Side-Chain Substitutions in a Nanobody Against a Gammaproteobacterial GTP-Binding Protein

The surface that the binder covers in this example is largely helical, with aromatic and aliphatic side chains lying among polar and charged ones. It belongs to a GTP-binding protein from Gammaproteobacteria, and the sequence given may be a single domain of that protein.

Target sequence: MPLTHHPLVQEFPEHKDKVHALKTSNNFFHHLMERYESIDKQIYRIESGEEPTSDDYVNRLGKERLQLKDELYQIILTAK

Starting nanobody (VHH): EVQLVESGGGLVQAGGSLRLSCVASGIIDSLNYMAWYRQPPGNERDWVATIYGGSLYYADSVKGRFTVSRDNAKNTLYLQMNSLEPEDTATYYCWDRRRKIWGQGTLVTVSS

A model of the two together, with the target as the first chain:
Amino acid sequence: MPLTHHPLVQEFPEHKDKVHALKTSNNFFHHLMERYESIDKQIYRIESGEEPTSDDYVNRLGKERLQLKDELYQIILTAK
Amino acid sequence: EVQLVESGGGLVQAGGSLRLSCVASGIIDSLNYMAWYRQPPGNERDWVATIYGGSLYYADSVKGRFTVSRDNAKNTLYLQMNSLEPEDTATYYCWDRRRKIWGQGTLVTVSS
């Protein structure tokens, strides 16, 4: 079934206002968001067949995407 | 087991400087994924600075005044704080992002 992107605001819908605020006020958060979305787009291209790669490589990207999501969530929980 | 111990806090007059240390005890693989936070009295914890993969990030309120550095041989993360203001009064914590552990904190009080 459908291949989808995982935009960060959709992963944290209950925190979307904080995500928007942190994007402009916290340059580390912004950097991590950009890395997350870059990796998400790359996974999408690999899984759609646009960018052939090994299964091991795409699995490592998936783990990094999850790690970035956890890191972003920690900032959301600890930011004022 | 890894523990983080902050030190170097104290009382300082406005305009002064302090250097905080965060010593990681135990086996540690890198000081490249660490952060400093601070908690002003009666307030929530605020982000101060992060080192992430060799890149440094600072809150706007401390940019240009605070500098993060590390000494891997001593397993120590530093926060050099210059031009201190009363608004910098807080308990300062280091955070190990990979292990998700906090230090005990060190109190910095800046008097006018």

All structures and effects described here come from computation, and none from experiment. Residues are numbered sequentially along each chain, without an antibody numbering scheme. Each mutant is made from, and compared with, the best design so far, called the template. The first template is the starting nanobody, which cannot be placed reliably on the target, so its contacts are unknown.

1. The binder's Tyr52, in CDR2, is changed to Val, and Lys100, in CDR3, to Pro. The mutant underperforms the template in silico, and its placement is also uncertain. Losing a ring and restricting a loop could each matter, but the effects cannot be separated.

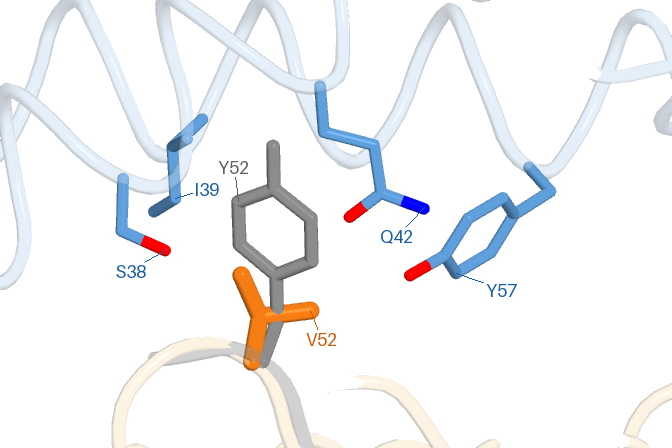
Tyr52 to Val, with the old binder overlaid on the new pose: the old side chain is gray, the new one orange, and target residues Ser38, Ile39, Gln42 and Tyr57 blue. Only one of the repeated predictions is pictured each time, with dashes for its possible hydrogen bonds; the discussion ignores those that don't recur across predictions.

2. Lys100 alone is changed to Asn, exchanging a long, positive side chain for a short, neutral one. In silico, this mutant underperforms. No dependable model of the complex is available to show why.

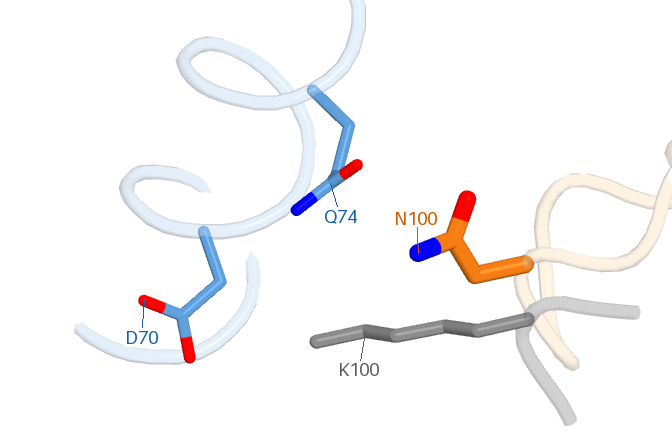
Lys100 to Asn, with target residues Asp70 and Gln74.

3. Changing the binder's Tyr57, in CDR2, to Gly removes the side chain altogether. The result underperforms in silico. Its contacts are unknown, though lost aromatic surface or a looser backbone could be responsible.

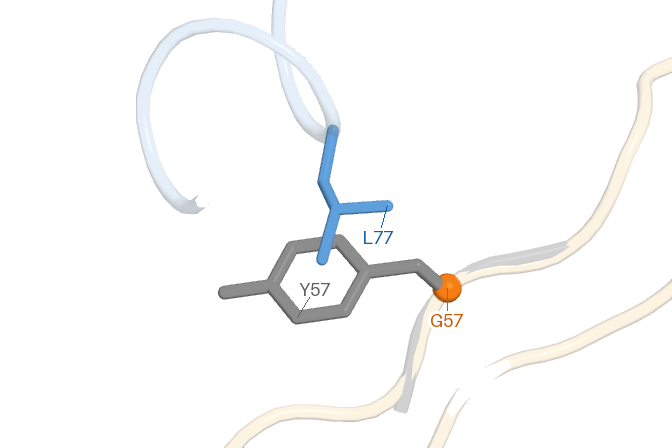
Tyr57 to Gly, overlaid near target Leu77.

4. Tyr52 is changed to Ser, which keeps a hydroxyl group but has no ring. The mutant underperforms in silico and finds no definite position on the target. A hydroxyl alone seems a poor replacement for tyrosine here.

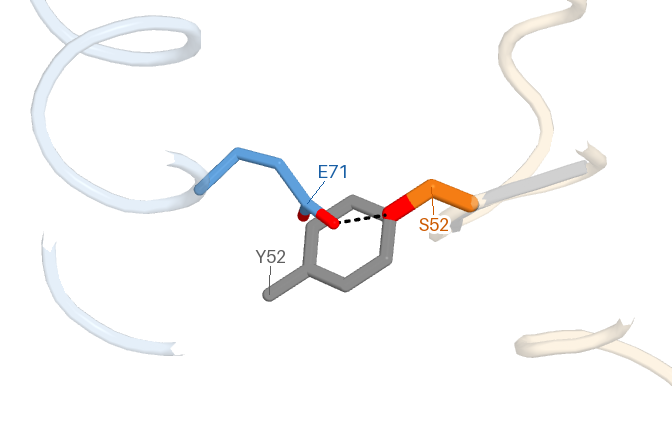
Tyr52 to Ser, overlaid near target Glu71.

5. The substitution of Tyr58 to Lys places a positive charge in CDR2. Mutant and template perform about equally in silico, and the template is retained. The binding geometry remains unresolved.

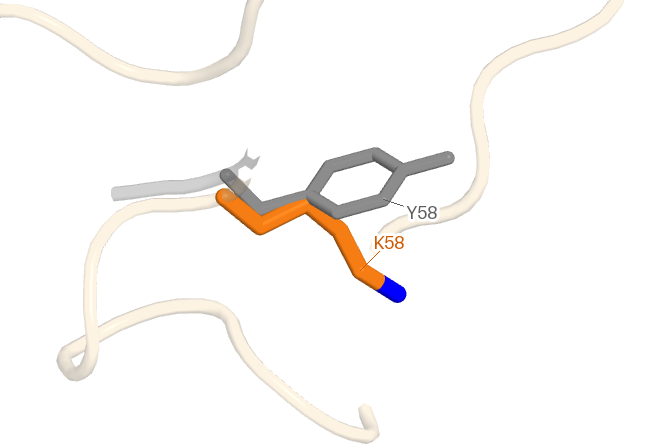
Tyr58 to Lys, with no target residue near enough to draw.

6. Thr50, a small CDR2 residue, is changed to Phe. This design underperforms in silico. The ring may be too bulky for the position, but there are no trustworthy contacts to confirm this.

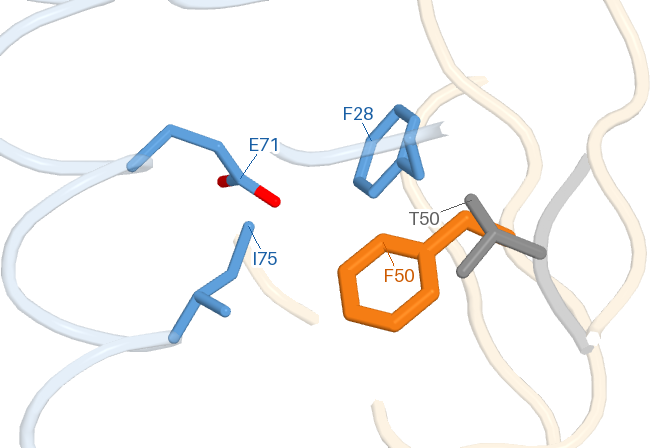
Thr50 to Phe, with target residues Phe28, Glu71 and Ile75.

7. Thr50 to Met is combined with Arg97 to Val in CDR3, making both positions more hydrophobic. The pair underperforms in silico. The complex is still poorly defined, and neither substitution can be blamed individually.

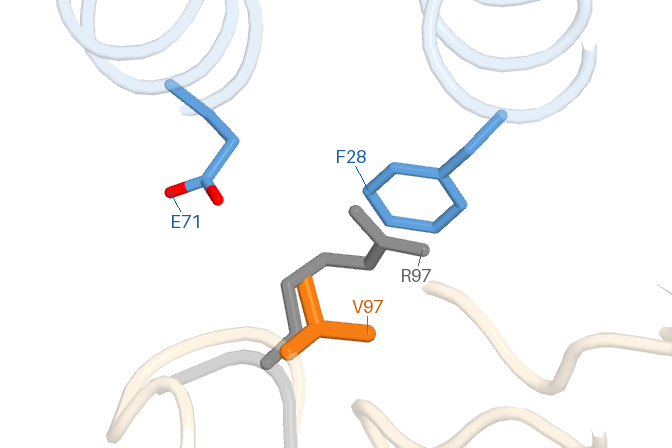
Arg97 to Val, overlaid near target Phe28 and Glu71.

8. The binder's Tyr57 is changed to Asn, a small polar residue. In silico the mutant underperforms, again without a reliable placement. Together with the glycine result, this suggests that position 57 benefits from a ring.

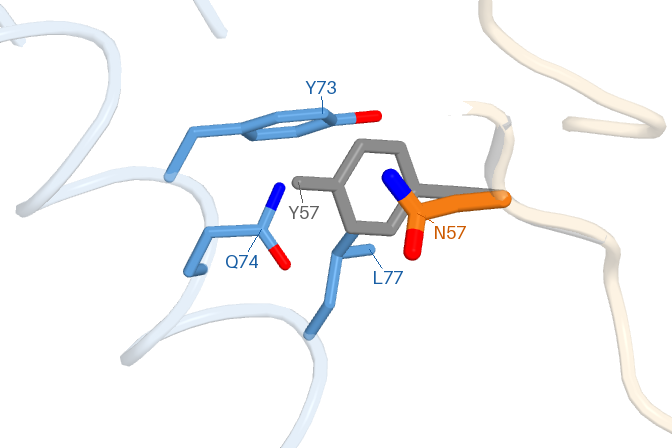
Tyr57 to Asn, overlaid near target Tyr73, Gln74 and Leu77.

9. Tyr52 to Phe removes a hydroxyl, while Tyr58 to Asp adds a negative charge. The double mutant underperforms in silico. Its contacts are uncertain, and because the substitutions come together, the effect of Phe52 itself is unknown.

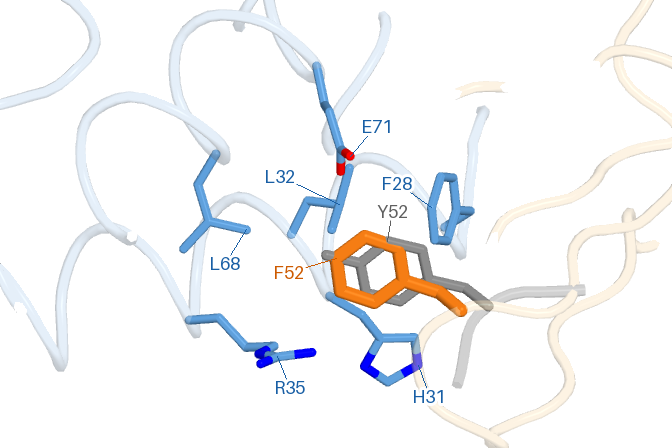
Tyr52 to Phe, with target residues including Phe28, Leu32 and Glu71.

10. Arg97, whose contacts are likewise unknown, is changed to Tyr. The mutant outperforms the starting nanobody in silico and becomes the template. The binder can now be placed, with Tyr97 resting against target Phe28. A neutral ring probably suits this hydrophobic neighbor better than a charged arginine does.

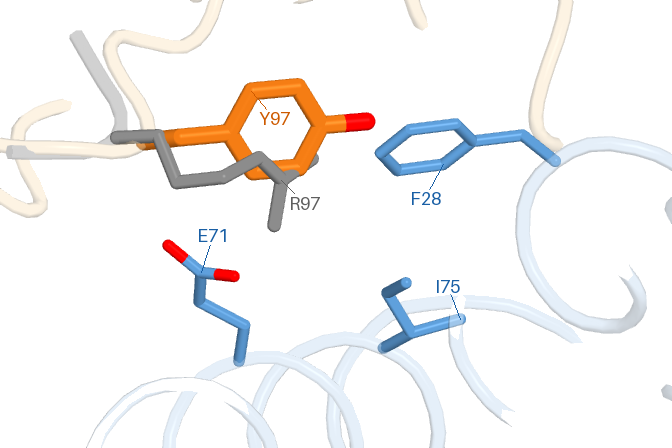
Arg97 to Tyr, with target residues Phe28, Glu71 and Ile75.

11. The binder's Tyr57, which touches target Asn27, Phe28 and His31, is changed to Phe, and Tyr97, which touches Phe28, to Ile. This mutant outperforms the template in silico by a wide margin, and both substitutions are carried forward. Phe57 keeps the same partners, so those contacts appear not to need the hydroxyl. Ile97 meets target Phe28 and Glu71, and the adjacent binder residue Arg98 gains a salt bridge to Glu71. The smaller side chain at 97 may let CDR3 settle closer, although this comparison cannot divide the credit between the substitutions.

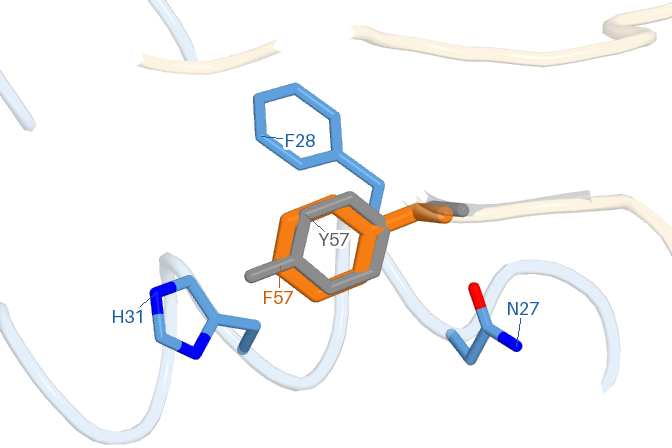
Tyr57 to Phe, with target residues Asn27, Phe28 and His31.

12. Tyr52, which lies against target Phe28, Leu32 and Glu71 and forms a hydrogen bond with Glu71, is changed to Lys. The mutant greatly underperforms in silico and can no longer be placed reliably. Lysine could in principle pair with the glutamate, but that apparently does not make up for a ring against the hydrophobic residues.

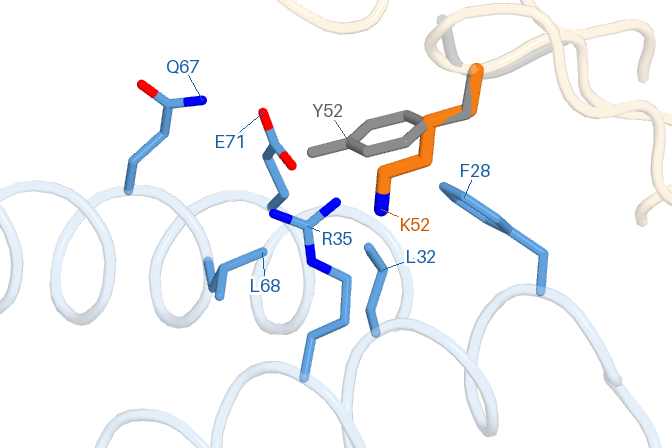
Tyr52 to Lys, overlaid on the template's pose near target Phe28, Leu32, Arg35 and Glu71.

13. Thr50, in contact with target Phe28, is changed to Ile. In silico, the design underperforms severely, and its position on the target becomes uncertain. Isoleucine keeps threonine's branching but is larger and lacks the hydroxyl. Since Phe and Met also appear in underperforming mutants, the position may need small size, polarity or both.

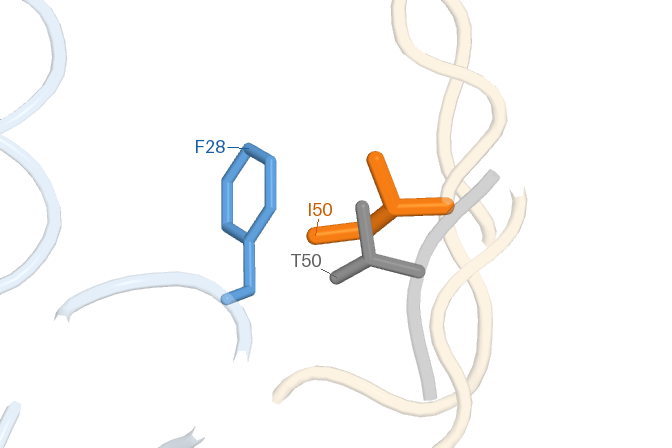
Thr50 to Ile, with target Phe28.

14. Tyr52 is changed to Asn, putting an amide in place of the ring that meets target Phe28, Leu32 and Glu71. This mutant underperforms the template by a large margin in silico, leaving no well-defined complex. Asparagine can form hydrogen bonds, but it is probably too short and polar to cover the same surface.

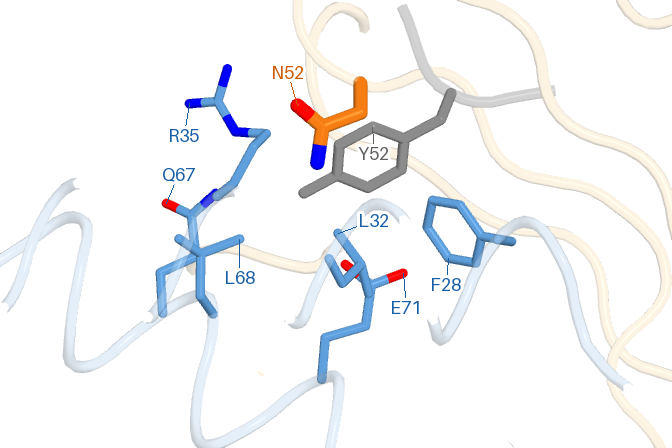
Tyr52 to Asn, with target residues including Phe28, Leu32 and Glu71.

15. The same Tyr52, beside target Phe28, Leu32 and Glu71, is changed to Pro. The result greatly underperforms in silico and has no dependable placement. Proline is nonpolar, but it lacks tyrosine's reach and may also distort the CDR2 backbone.

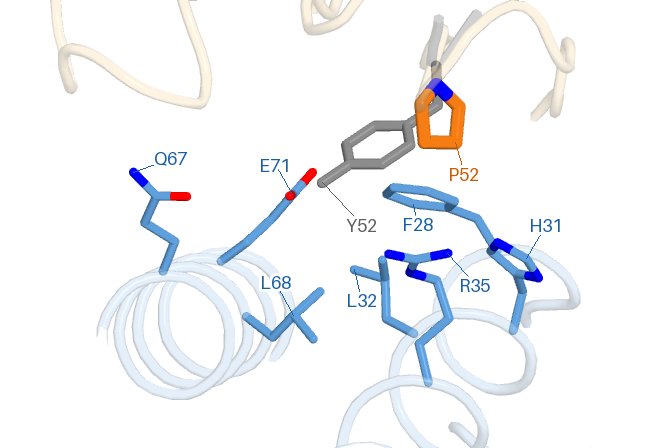
Tyr52 to Pro, with target residues including Phe28, His31, Leu32 and Glu71.

16. Tyr33, a CDR1 residue that makes no consistent contact with the target, is changed to Leu. In silico this mutant outperforms the template and replaces it. Leu33 touches target Phe28 and Glu71, and the surrounding contacts shift. Tyr52 gains target His31 but loses Glu71, including the hydrogen bond, while Ile97 leaves Phe28 and the binder's Trp95 gains target Ile75 and Thr78. Leucine probably fits the center of the interface better, and the Tyr52 hydrogen bond appears dispensable in this arrangement.

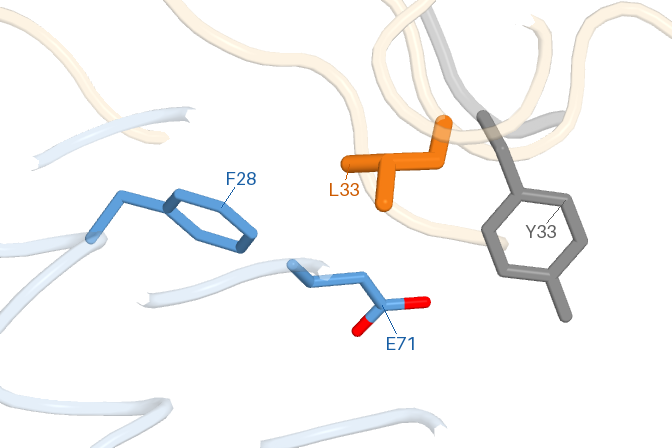
Tyr33 to Leu, with target residues Phe28 and Glu71.

17. Ile97, now in contact with target Glu71, is changed back to Tyr. The mutant underperforms sharply in silico. Tyr97 meets target Phe28 and Ile75 instead of Glu71. The binder's Tyr37 gains a hydrogen bond to target Thr78, but Trp95 loses Ile75 and Thr78, and Trp47 loses target Asn27. The larger ring seems to compete with Trp95 for the same surface. Thus tyrosine improves on arginine in the starting nanobody, yet is much less suitable than isoleucine in this template.

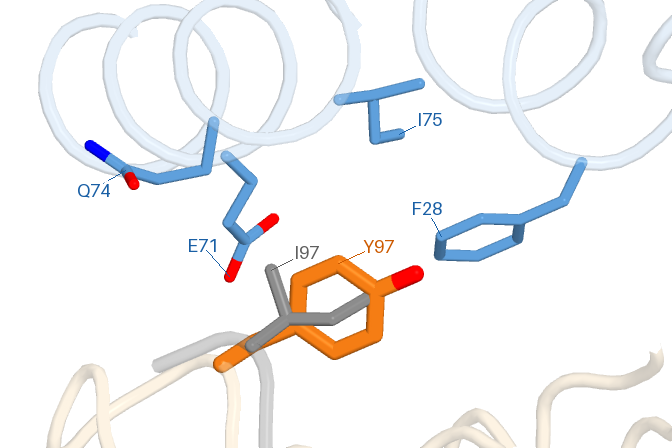
Ile97 to Tyr, with target residues Phe28, Glu71, Gln74 and Ile75.

18. Phe57, which covers target Asn27, Phe28 and His31, is changed to Gln, and Trp95 in CDR3, which covers target Gln74, Ile75 and Thr78, to Tyr. The double mutant underperforms by a wide margin in silico, and its binding geometry is unresolved. Both substitutions reduce aromatic surface at the interface, so either or both could account for the loss.

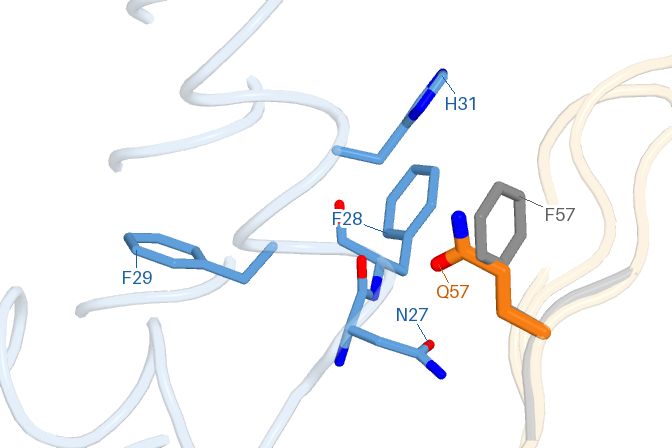
Phe57 to Gln, overlaid on the template's pose near target Asn27, Phe28, Phe29 and His31.

The best design overall is mutant 16, which carries Tyr33 to Leu, Tyr57 to Phe and Arg97 to Ile. It far outperforms the starting nanobody in silico, although its interface is predicted with only moderate confidence.

Final sequence: EVQLVESGGGLVQAGGSLRLSCVASGIIDSLNLMAWYRQPPGNERDWVATIYGGSLFYADSVKGRFTVSRDNAKNTLYLQMNSLEPEDTATYYCWDIRRKIWGQGTLVTVSS

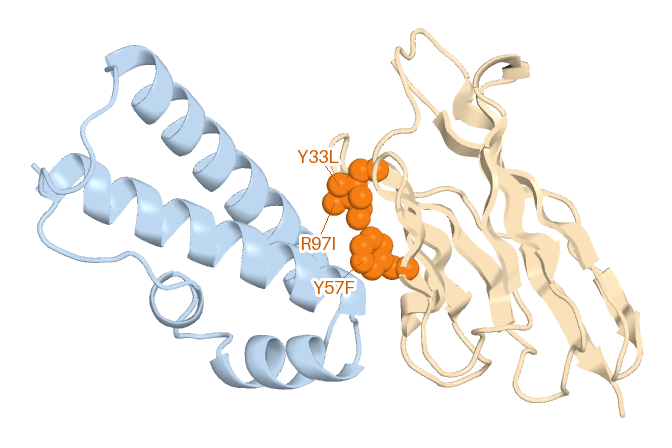
The final complex, with the target pale blue, the binder pale orange and the side chains that differ from the start shown as orange spheres.

The predictions favor a binder that surrounds target Phe28 with mostly nonpolar side chains of suitable size. These are leucine at 33, the framework tryptophan at 47, a small threonine at 50, and aromatic rings at 52 and 57. Tyr52 extends this patch to target His31 and Leu32, and Phe57 extends it to Asn27 and His31.

Along the target helix bearing Glu71, the models favor a compact aliphatic residue, isoleucine, at 97 and a broad tryptophan at 95 lying across Gln74, Ile75 and Thr78. Positive side chains complement the acids of this helix, with the binder's Arg98 pairing with Glu71 and Lys100 with Asp70. The framework completes the edge, where Tyr37 and Trp102 meet target Thr78 and Glu44 meets target Lys80, although these positions are untested.

The predictions disfavor enlarging Thr50, removing the ring at 52 or 57, exchanging Lys100 for asparagine, and placing arginine or tyrosine at 97 in preference to isoleucine. On this surface, well-fitted packing appears to count for more toward predicted binding than an individual hydrogen bond.